# Fitting a helical minibinder to MraZ

How does a helix cover a greasy surface while accommodating the charges around it? This site on MraZ, a transcriptional regulator from Symbiobacterium thermophilum, mixes phenylalanines and leucines with lysine, arginine and acidic side chains. An 82-residue minibinder meets it with its second and third helices.

Target sequence: MGEFQHAIDAKGRLIIPAKLREGLGERFIATKGLDRCLFVFPLAEFEAVSQKLRGLGMSSSAARAFNRLFFSGATECELDPQGRILLPANLREYAGIQKDCVIVGVENRVEIWAAERWAEYSEEAGELYTEIAEKLGF

Starting binder: SSYYEEALRFNLRRLRRIRRRLRRRPPRDKEEREDVEARALNAVMIVLLLAPRVPGTEEDQRLLAEIIEVYVEIMFILRRQQ

Structure prediction before any mutation:
Amino acid sequence: MGEFQHAIDAKGRLIIPAKLREGLGERFIATKGLDRCLFVFPLAEFEAVSQKLRGLGMSSSAARAFNRLFFSGATECELDPQGRILLPANLREYAGIQKDCVIVGVENRVEIWAAERWAEYSEEAGELYTEIAEKLGF
Amino acid sequence: SSYYEEALRFNLRRLRRIRRRLRRRPPRDKEEREDVEARALNAVMIVLLLAPRVPGTEEDQRLLAEIIEVYVEIMFILRRQQ
Repeated sequence: MGEFQHAIDAKGRLIIPAKLREGLGERFIATKGLDRCLFVFPLAEFEAVSQKLRGLGMSSSAARAFNRLFFSGATECELDPQGRILLPANLREYAGIQKDCVIVGVENRVEIWAAERWAEYSEEAGELYTEIAEKLGF
Repeated sequence: SSYYEEALRFNLRRLRRIRRRLRRRPPRDKEEREDVEARALNAVMIVLLLAPRVPGTEEDQRLLAEIIEVYVEIMFILRRQQ
């Protein structure tokens, strides 16, 4: 996994670290993530959703509604020959991304953060861990 | 599996809490609406990524179906408020 720092370019393109590309494949989905970051998933995982739903005792109408709503919140991305993706303006606005990004590999996804928000989150999380450890007697 | 079932129950509770809150008060602005949407999507994504490729137990399938229904309901509530 890992933590990587890259800047978006003037056109909104961001290098995806080579170490993370194998897990994502060449096509993937970017969504609005928790804590005002972006979540990135392999496209194949999104496309498998329809098959998982067919085994449930749900109506075709409910399954179709879910597919439309679920996928409407996602943006398909693919790597260009230089290993970059284009981050649409609406996703950059949501995440507060202007230039410097931190790209983090997490168990089942990649996260893209504005560098300033990642620094704030990391400091806040570290303080919380210390507080919890002290209260639990660790 | 017990890990998958725990994820189903946990995320169903998250979605039910979101739905209950939306029924009491709509989001105040676009930013809050987007936060609610992201939380609902995340709850569903977690269980879908953990779902086994073969069908789970009847209880697992029932829990997943309910998760899907609650998510759809949340999204319709949010769309009606625009």

All structures and outcomes here are computed, and none has been confirmed by experiment. Each design adds substitutions to the parent, the best binder so far, and is judged against it.

## Helix 2 and the target's strands

Binder Glu34 forms salt bridges with target Lys32 and Arg36 and touches Tyr94, while binder Val44 rests on target Phe66. Can Glu34Asp + Val44Tyr be ordered without fear of losing predicted binding?

No, predicted binding drops sharply, and no reliable pose emerges. Aspartate may be too short or tyrosine too bulky, but this pair cannot tell us which. The parent stays.

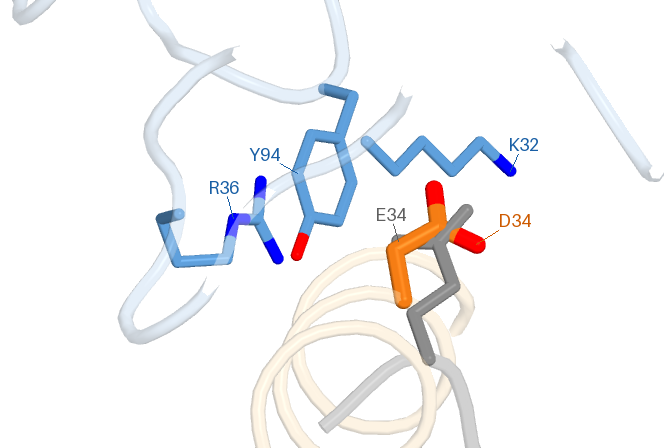
The Glu34Asp site with target Lys32, Arg36 and Tyr94; close-ups show old side chains in gray, new ones in orange and target residues in blue. These views use one predicted model apiece and draw its polar contacts as dashes; the text follows the consensus of the predictions, so the two can differ.

Binder Ala38 grazes target Lys32, Gly33, Leu34 and Tyr94, and binder Leu41 contacts target Thr31 and Phe70. Does Ala38Val + Leu41Phe improve predicted affinity?

Yes, it improves, and this design becomes the parent. Val38 now sits firmly against all four neighbors, and Phe41 adds target Phe46. The larger nonpolar groups probably fill spare room, though neither earns the credit alone.

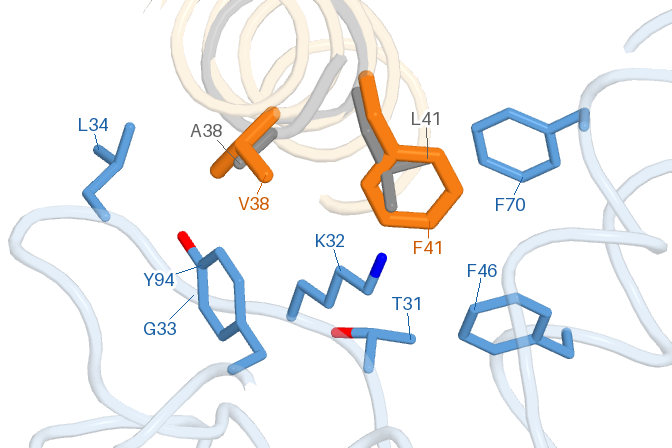
Ala38Val + Leu41Phe with target Thr31, Lys32, Gly33, Leu34, Phe46, Phe70 and Tyr94.

Binder Glu34 still pairs with target Lys32 and Arg36, while binder Arg53 only brushes the target helix around Lys52. Does Glu34Asp + Arg53Gln reduce predicted affinity?

No, it stays about level, and the parent stands. Asp34 loses both salt bridges, and Gln53 finds no lasting partner. Those bridges seem dispensable, which casts suspicion on Val44Tyr in the first design, although the parent was different.

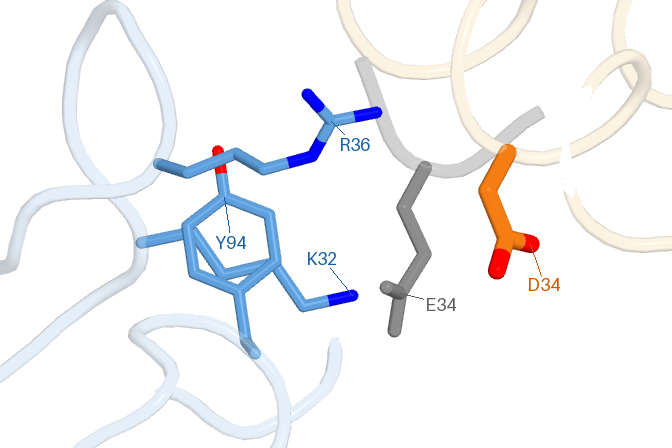
Glu34Asp with target Lys32, Arg36 and Tyr94.

Binder Leu49 lies against target Phe41 and Glu45, and binder Arg53 remains marginal. Is Leu49Phe + Arg53Leu safe for predicted binding?

Yes, binding should hold steady, so the parent is kept. Phe49 reaches target Phe41, Phe46, Val49 and Phe71, while Leu53 just grazes Lys52. Binder Glu34 loses its salt bridges, so gains and losses may cancel.

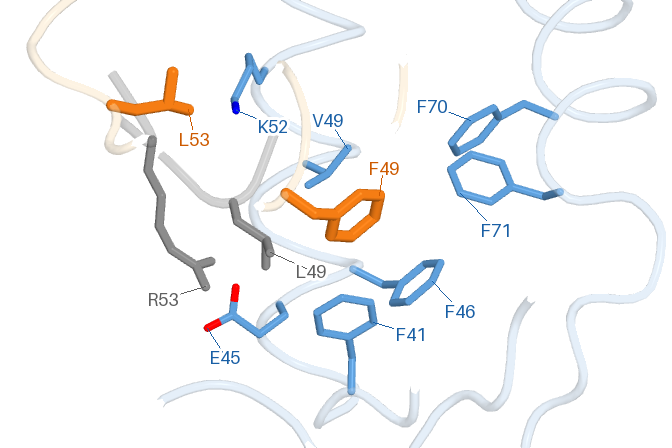
Leu49Phe + Arg53Leu with target Phe41, Glu45, Phe46, Val49, Lys52, Phe70 and Phe71.

## The end of helix 2 and the aromatic patch

Binder Pro52, near the end of helix 2, scarcely meets target Lys52. Would Pro52Val strengthen predicted binding?

Yes, it does, and the substitution is carried forward. Val52 settles on target Ala48 and Val49, and the binder shifts, giving up the salt bridge from its Glu34 to target Lys32. Valine offers a branched nonpolar group and restores the backbone NH that proline lacks; either could help the helix seat.

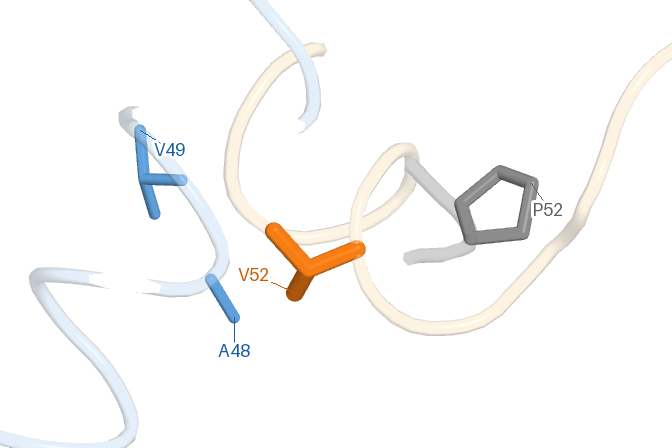
Pro52Val with target Ala48 and Val49, the old binder laid onto the new pose.

Binder Val54 makes a backbone hydrogen bond to target Lys52, and binder Tyr71 lies on target Phe66 and Phe70. Does Val54Ile + Tyr71Phe lower predicted affinity?

Yes, it lowers it, and both are dropped. Ile54 keeps the bond and Phe71 even adds target Leu69, so local contacts do not explain the decline. Farther away, binder Asn42 loses its hydrogen bonds to target Asp35, which may contribute.

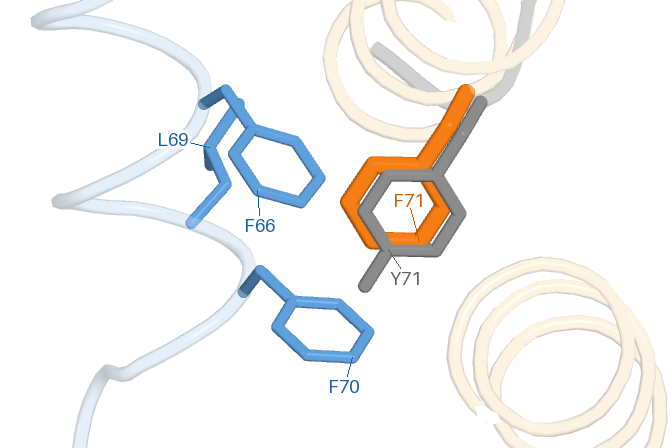
Tyr71Phe with target Phe66, Leu69 and Phe70.

Binder Met45 nestles among target Leu34, Phe39 and Phe70, and binder Arg53 now forms a salt bridge with target Glu107. Can Met45Phe + Arg53Ala be made without sacrificing predicted binding?

No, binding likely drops, and the parent remains. Phe45 keeps Phe70 but trades Leu34 and Phe39 for target Phe41, Phe46 and Val49, while Ala53 loses the bridge. The pose shifts, perhaps because a rigid ring cannot follow methionine's flexible path, but the two effects are entangled.

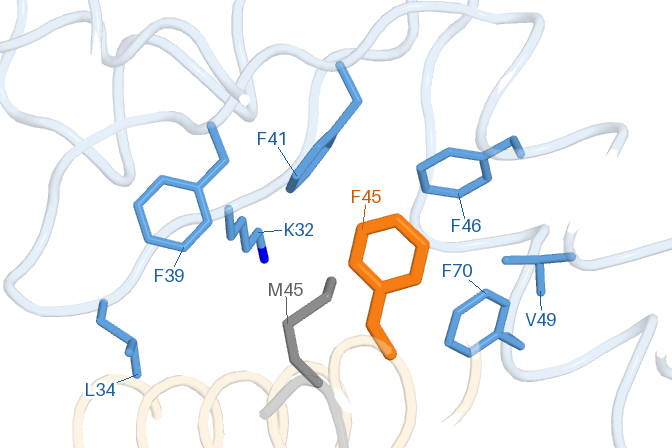
Met45Phe with target Lys32, Leu34, Phe39, Phe41, Phe46, Val49 and Phe70.

Binder Ile46 touches target Leu34, whereas binder Glu69 has no consistent partner. Does Ile46Arg + Glu69Leu raise predicted affinity?

Yes, it rises, making this the new parent. Arg46 still touches Leu34, Leu69 skims target Ala62, and binder Ala65 gains target Met58. These modest changes leave the cause uncertain. Both substitutions make the binder more positive, which might suit acidic target residues such as Asp35, though Arg46 shows no salt bridge.

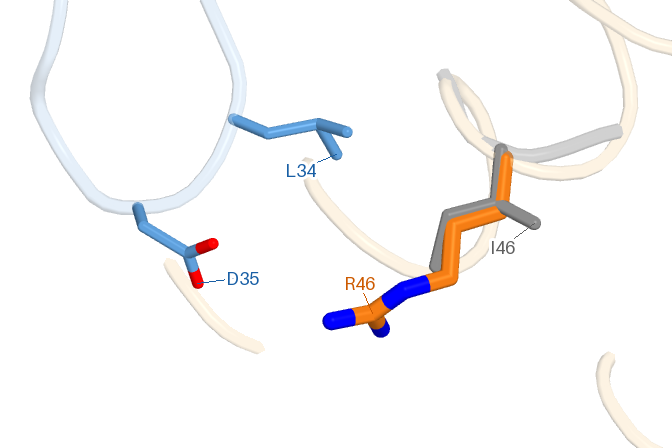
Ile46Arg with target Leu34 and Asp35.

## Around the target's Asp35 and Phe70

Binder Asn42 touches target Leu34 and hydrogen-bonds to both the backbone and side chain of Asp35; binder Val70 makes no regular contact. Does Asn42Asp + Val70Thr weaken predicted binding?

No, it is essentially unchanged, and neither is kept. Asp42 retains Leu34 but loses the hydrogen bonds and sets its negative charge near Asp35. Thr70 stays off the target. New packing elsewhere, including binder Leu48 on target Phe66, might compensate.

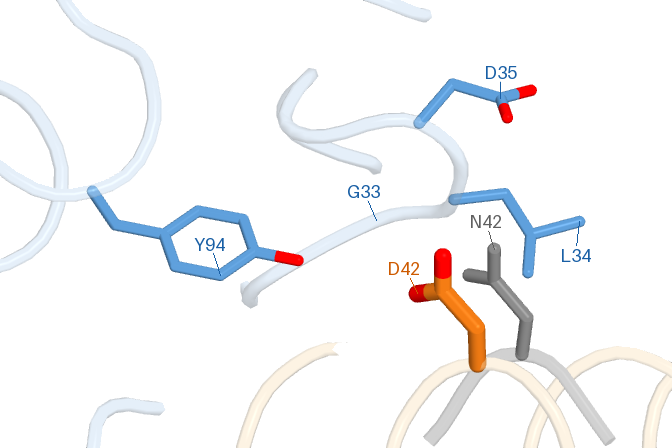
Asn42Asp with target Gly33, Leu34, Asp35 and Tyr94.

Binder Phe41 now covers target Lys32, Gly33 and Phe70, and binder Ala65 meets target Leu56 and Met58. Is Phe41Trp + Ala65Phe free of risk to predicted binding?

No, binding is expected to fall, so the parent stays. Trp41 gains a hydrogen bond to the Lys32 backbone but loses Gly33, and Phe65 loses Leu56. Binder Val44 and Tyr71 also leave target Phe70, suggesting that one or both larger rings wedge the surfaces apart.

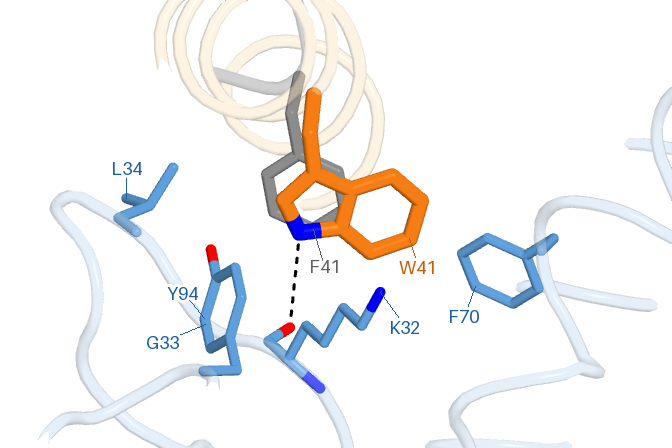
Phe41Trp with target Lys32, Gly33, Leu34, Phe70 and Tyr94.

Binder Asn42 and Arg53 hold polar links to target Asp35 and Glu107, respectively. Does Asn42Asp + Arg53Gln improve predicted affinity?

No, it is steady, and the parent is retained. Asp42 keeps the backbone bond despite the neighboring like charge, while Gln53 hardly reaches Glu107. That salt bridge appears optional, making Met45Phe the likelier cause of the earlier decline with Arg53Ala.

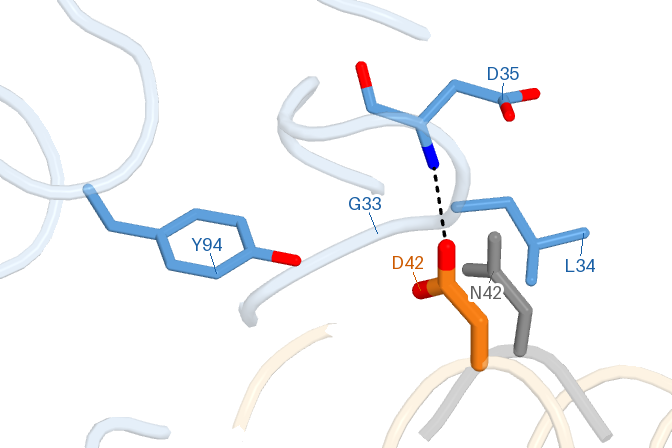
Asn42Asp beside target Gly33, Leu34, Asp35 and Tyr94.

Binder Val44 contacts target Phe66 and Phe70, and binder Arg79 leans on target Leu69. Does Val44Thr + Arg79Glu reduce predicted affinity?

No, it leaves it much as it is, and neither is adopted. Thr44 keeps both rings, probably because threonine is shaped like valine. Glu79 lets go of Leu69, a peripheral contact that seems expendable.

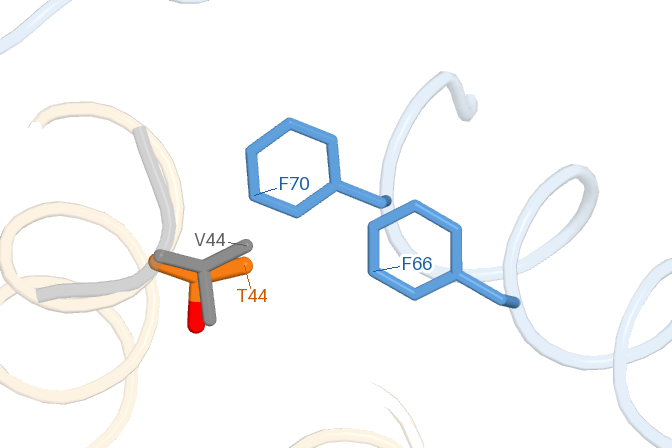
Val44Thr with target Phe66 and Phe70.

Binder Asn42 has been changed only in pairs so far. Given its hydrogen bonds to target Asp35, can Asn42Asp alone preserve predicted binding?

Yes, binding should hold, leaving the parent in place. Asp42 keeps target Leu34 and the backbone bond but loses the side-chain bond. Water may screen the adjacent negative charges, which would fit all the Asp42 designs.

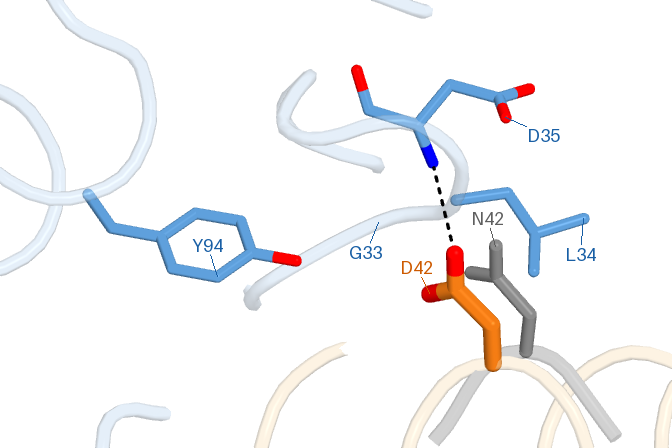
Asn42Asp alone, with target Gly33, Leu34, Asp35 and Tyr94.

## The target's leucines and Lys52

Binder Arg46 rests on target Leu34, and binder Leu64 on target Leu56. Does Arg46Leu + Leu64Gln increase predicted affinity?

No, it drops, and both are discarded. Each new side chain keeps its partner, so the contacts offer little explanation. Removing the positive charge at 46 may cost something, as may placing a polar amide against leucine.

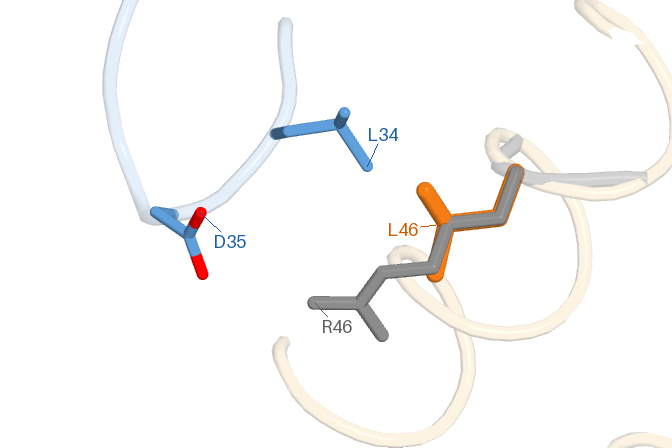
Arg46Leu with target Leu34 and Asp35.

Binder Ala51 touches target Lys52 and bonds to it through the backbone; binder Val72 contacts target Ala65, Phe66 and Leu69. Does Ala51Gly + Val72Ala diminish predicted binding?

No, it stays about the same, as does the parent. Gly51 keeps the hydrogen bond, but Ala72 only grazes Leu69. Binder Leu48 picks up target Leu53, which may offset the lost packing.

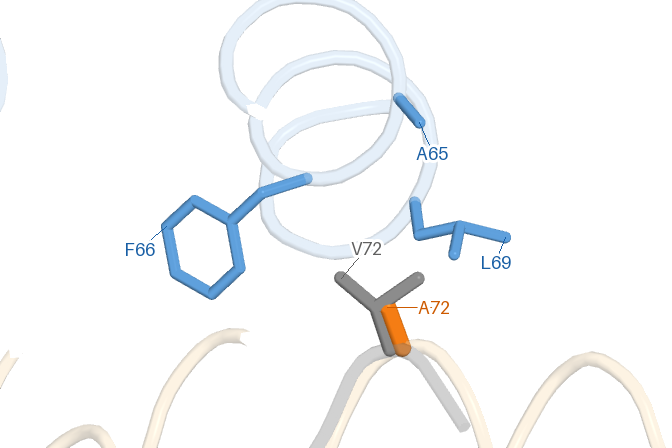
Val72Ala with target Ala65, Phe66 and Leu69.

Binder Glu34 by now merely brushes target Arg36, while binder Pro55 makes a backbone hydrogen bond to target Lys52. Can Glu34Asp + Pro55Arg be ordered with predicted binding intact?

Yes, binding should remain level, and the parent is kept. Both contacts persist, plausibly because one is already faint and the other needs no particular side chain.

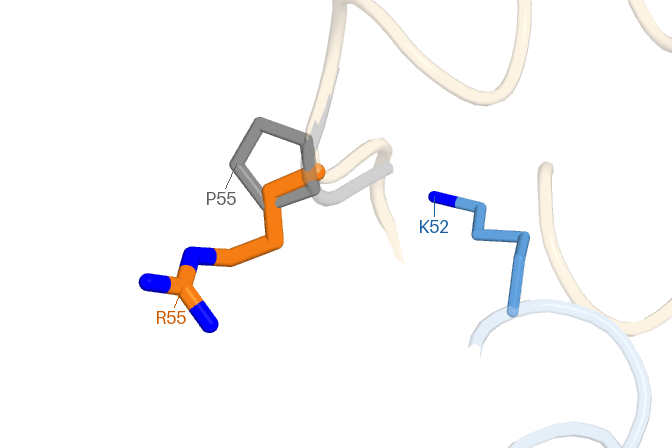
Pro55Arg with target Lys52.

## What the site asks of a binder

The best design carries Ala38Val + Leu41Phe + Ile46Arg + Pro52Val + Glu69Leu. It has a confidently modelled interface and is predicted to bind far better than the start.

Final binder: SSYYEEALRFNLRRLRRIRRRLRRRPPRDKEEREDVEVRAFNAVMRVLLLAVRVPGTEEDQRLLAEIILVYVEIMFILRRQQ

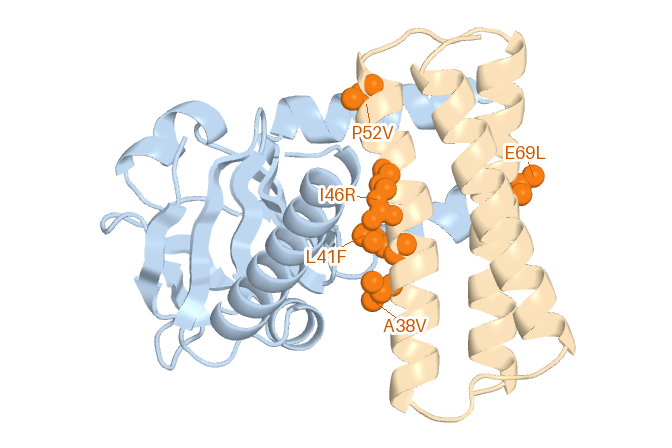
The final complex, with the target in pale blue, the binder in pale orange and side chains that differ from the start as orange spheres.

The predictions favor nonpolar side chains of well-matched size along helix 2. Binder Phe41, a small branched residue at 44, flexible Met45 and Leu48 gather around target Phe70, flanked by Val38 and by Val52 on target Val49. Only Pro52Val shows a gain on its own; Val38 with Phe41, and Arg46 with Leu69, are supported as pairs. On helix 3, binder Leu64, Ala65, Ile68 and Tyr71 cover the target's nonpolar stretch from Leu56 to Phe70.

The polar rim looks more forgiving. Salt bridges from binder positions 34 and 53 appear optional, position 42 accepts asparagine or aspartate, and target Lys52 is held largely through the binder's backbone.

The predictions chiefly caution against extra bulk at binder positions 41, 44, 45 and 65, and also disfavor Val54Ile + Tyr71Phe and Arg46Leu + Leu64Gln. Each of these warnings comes from paired substitutions, so individual blame remains an inference.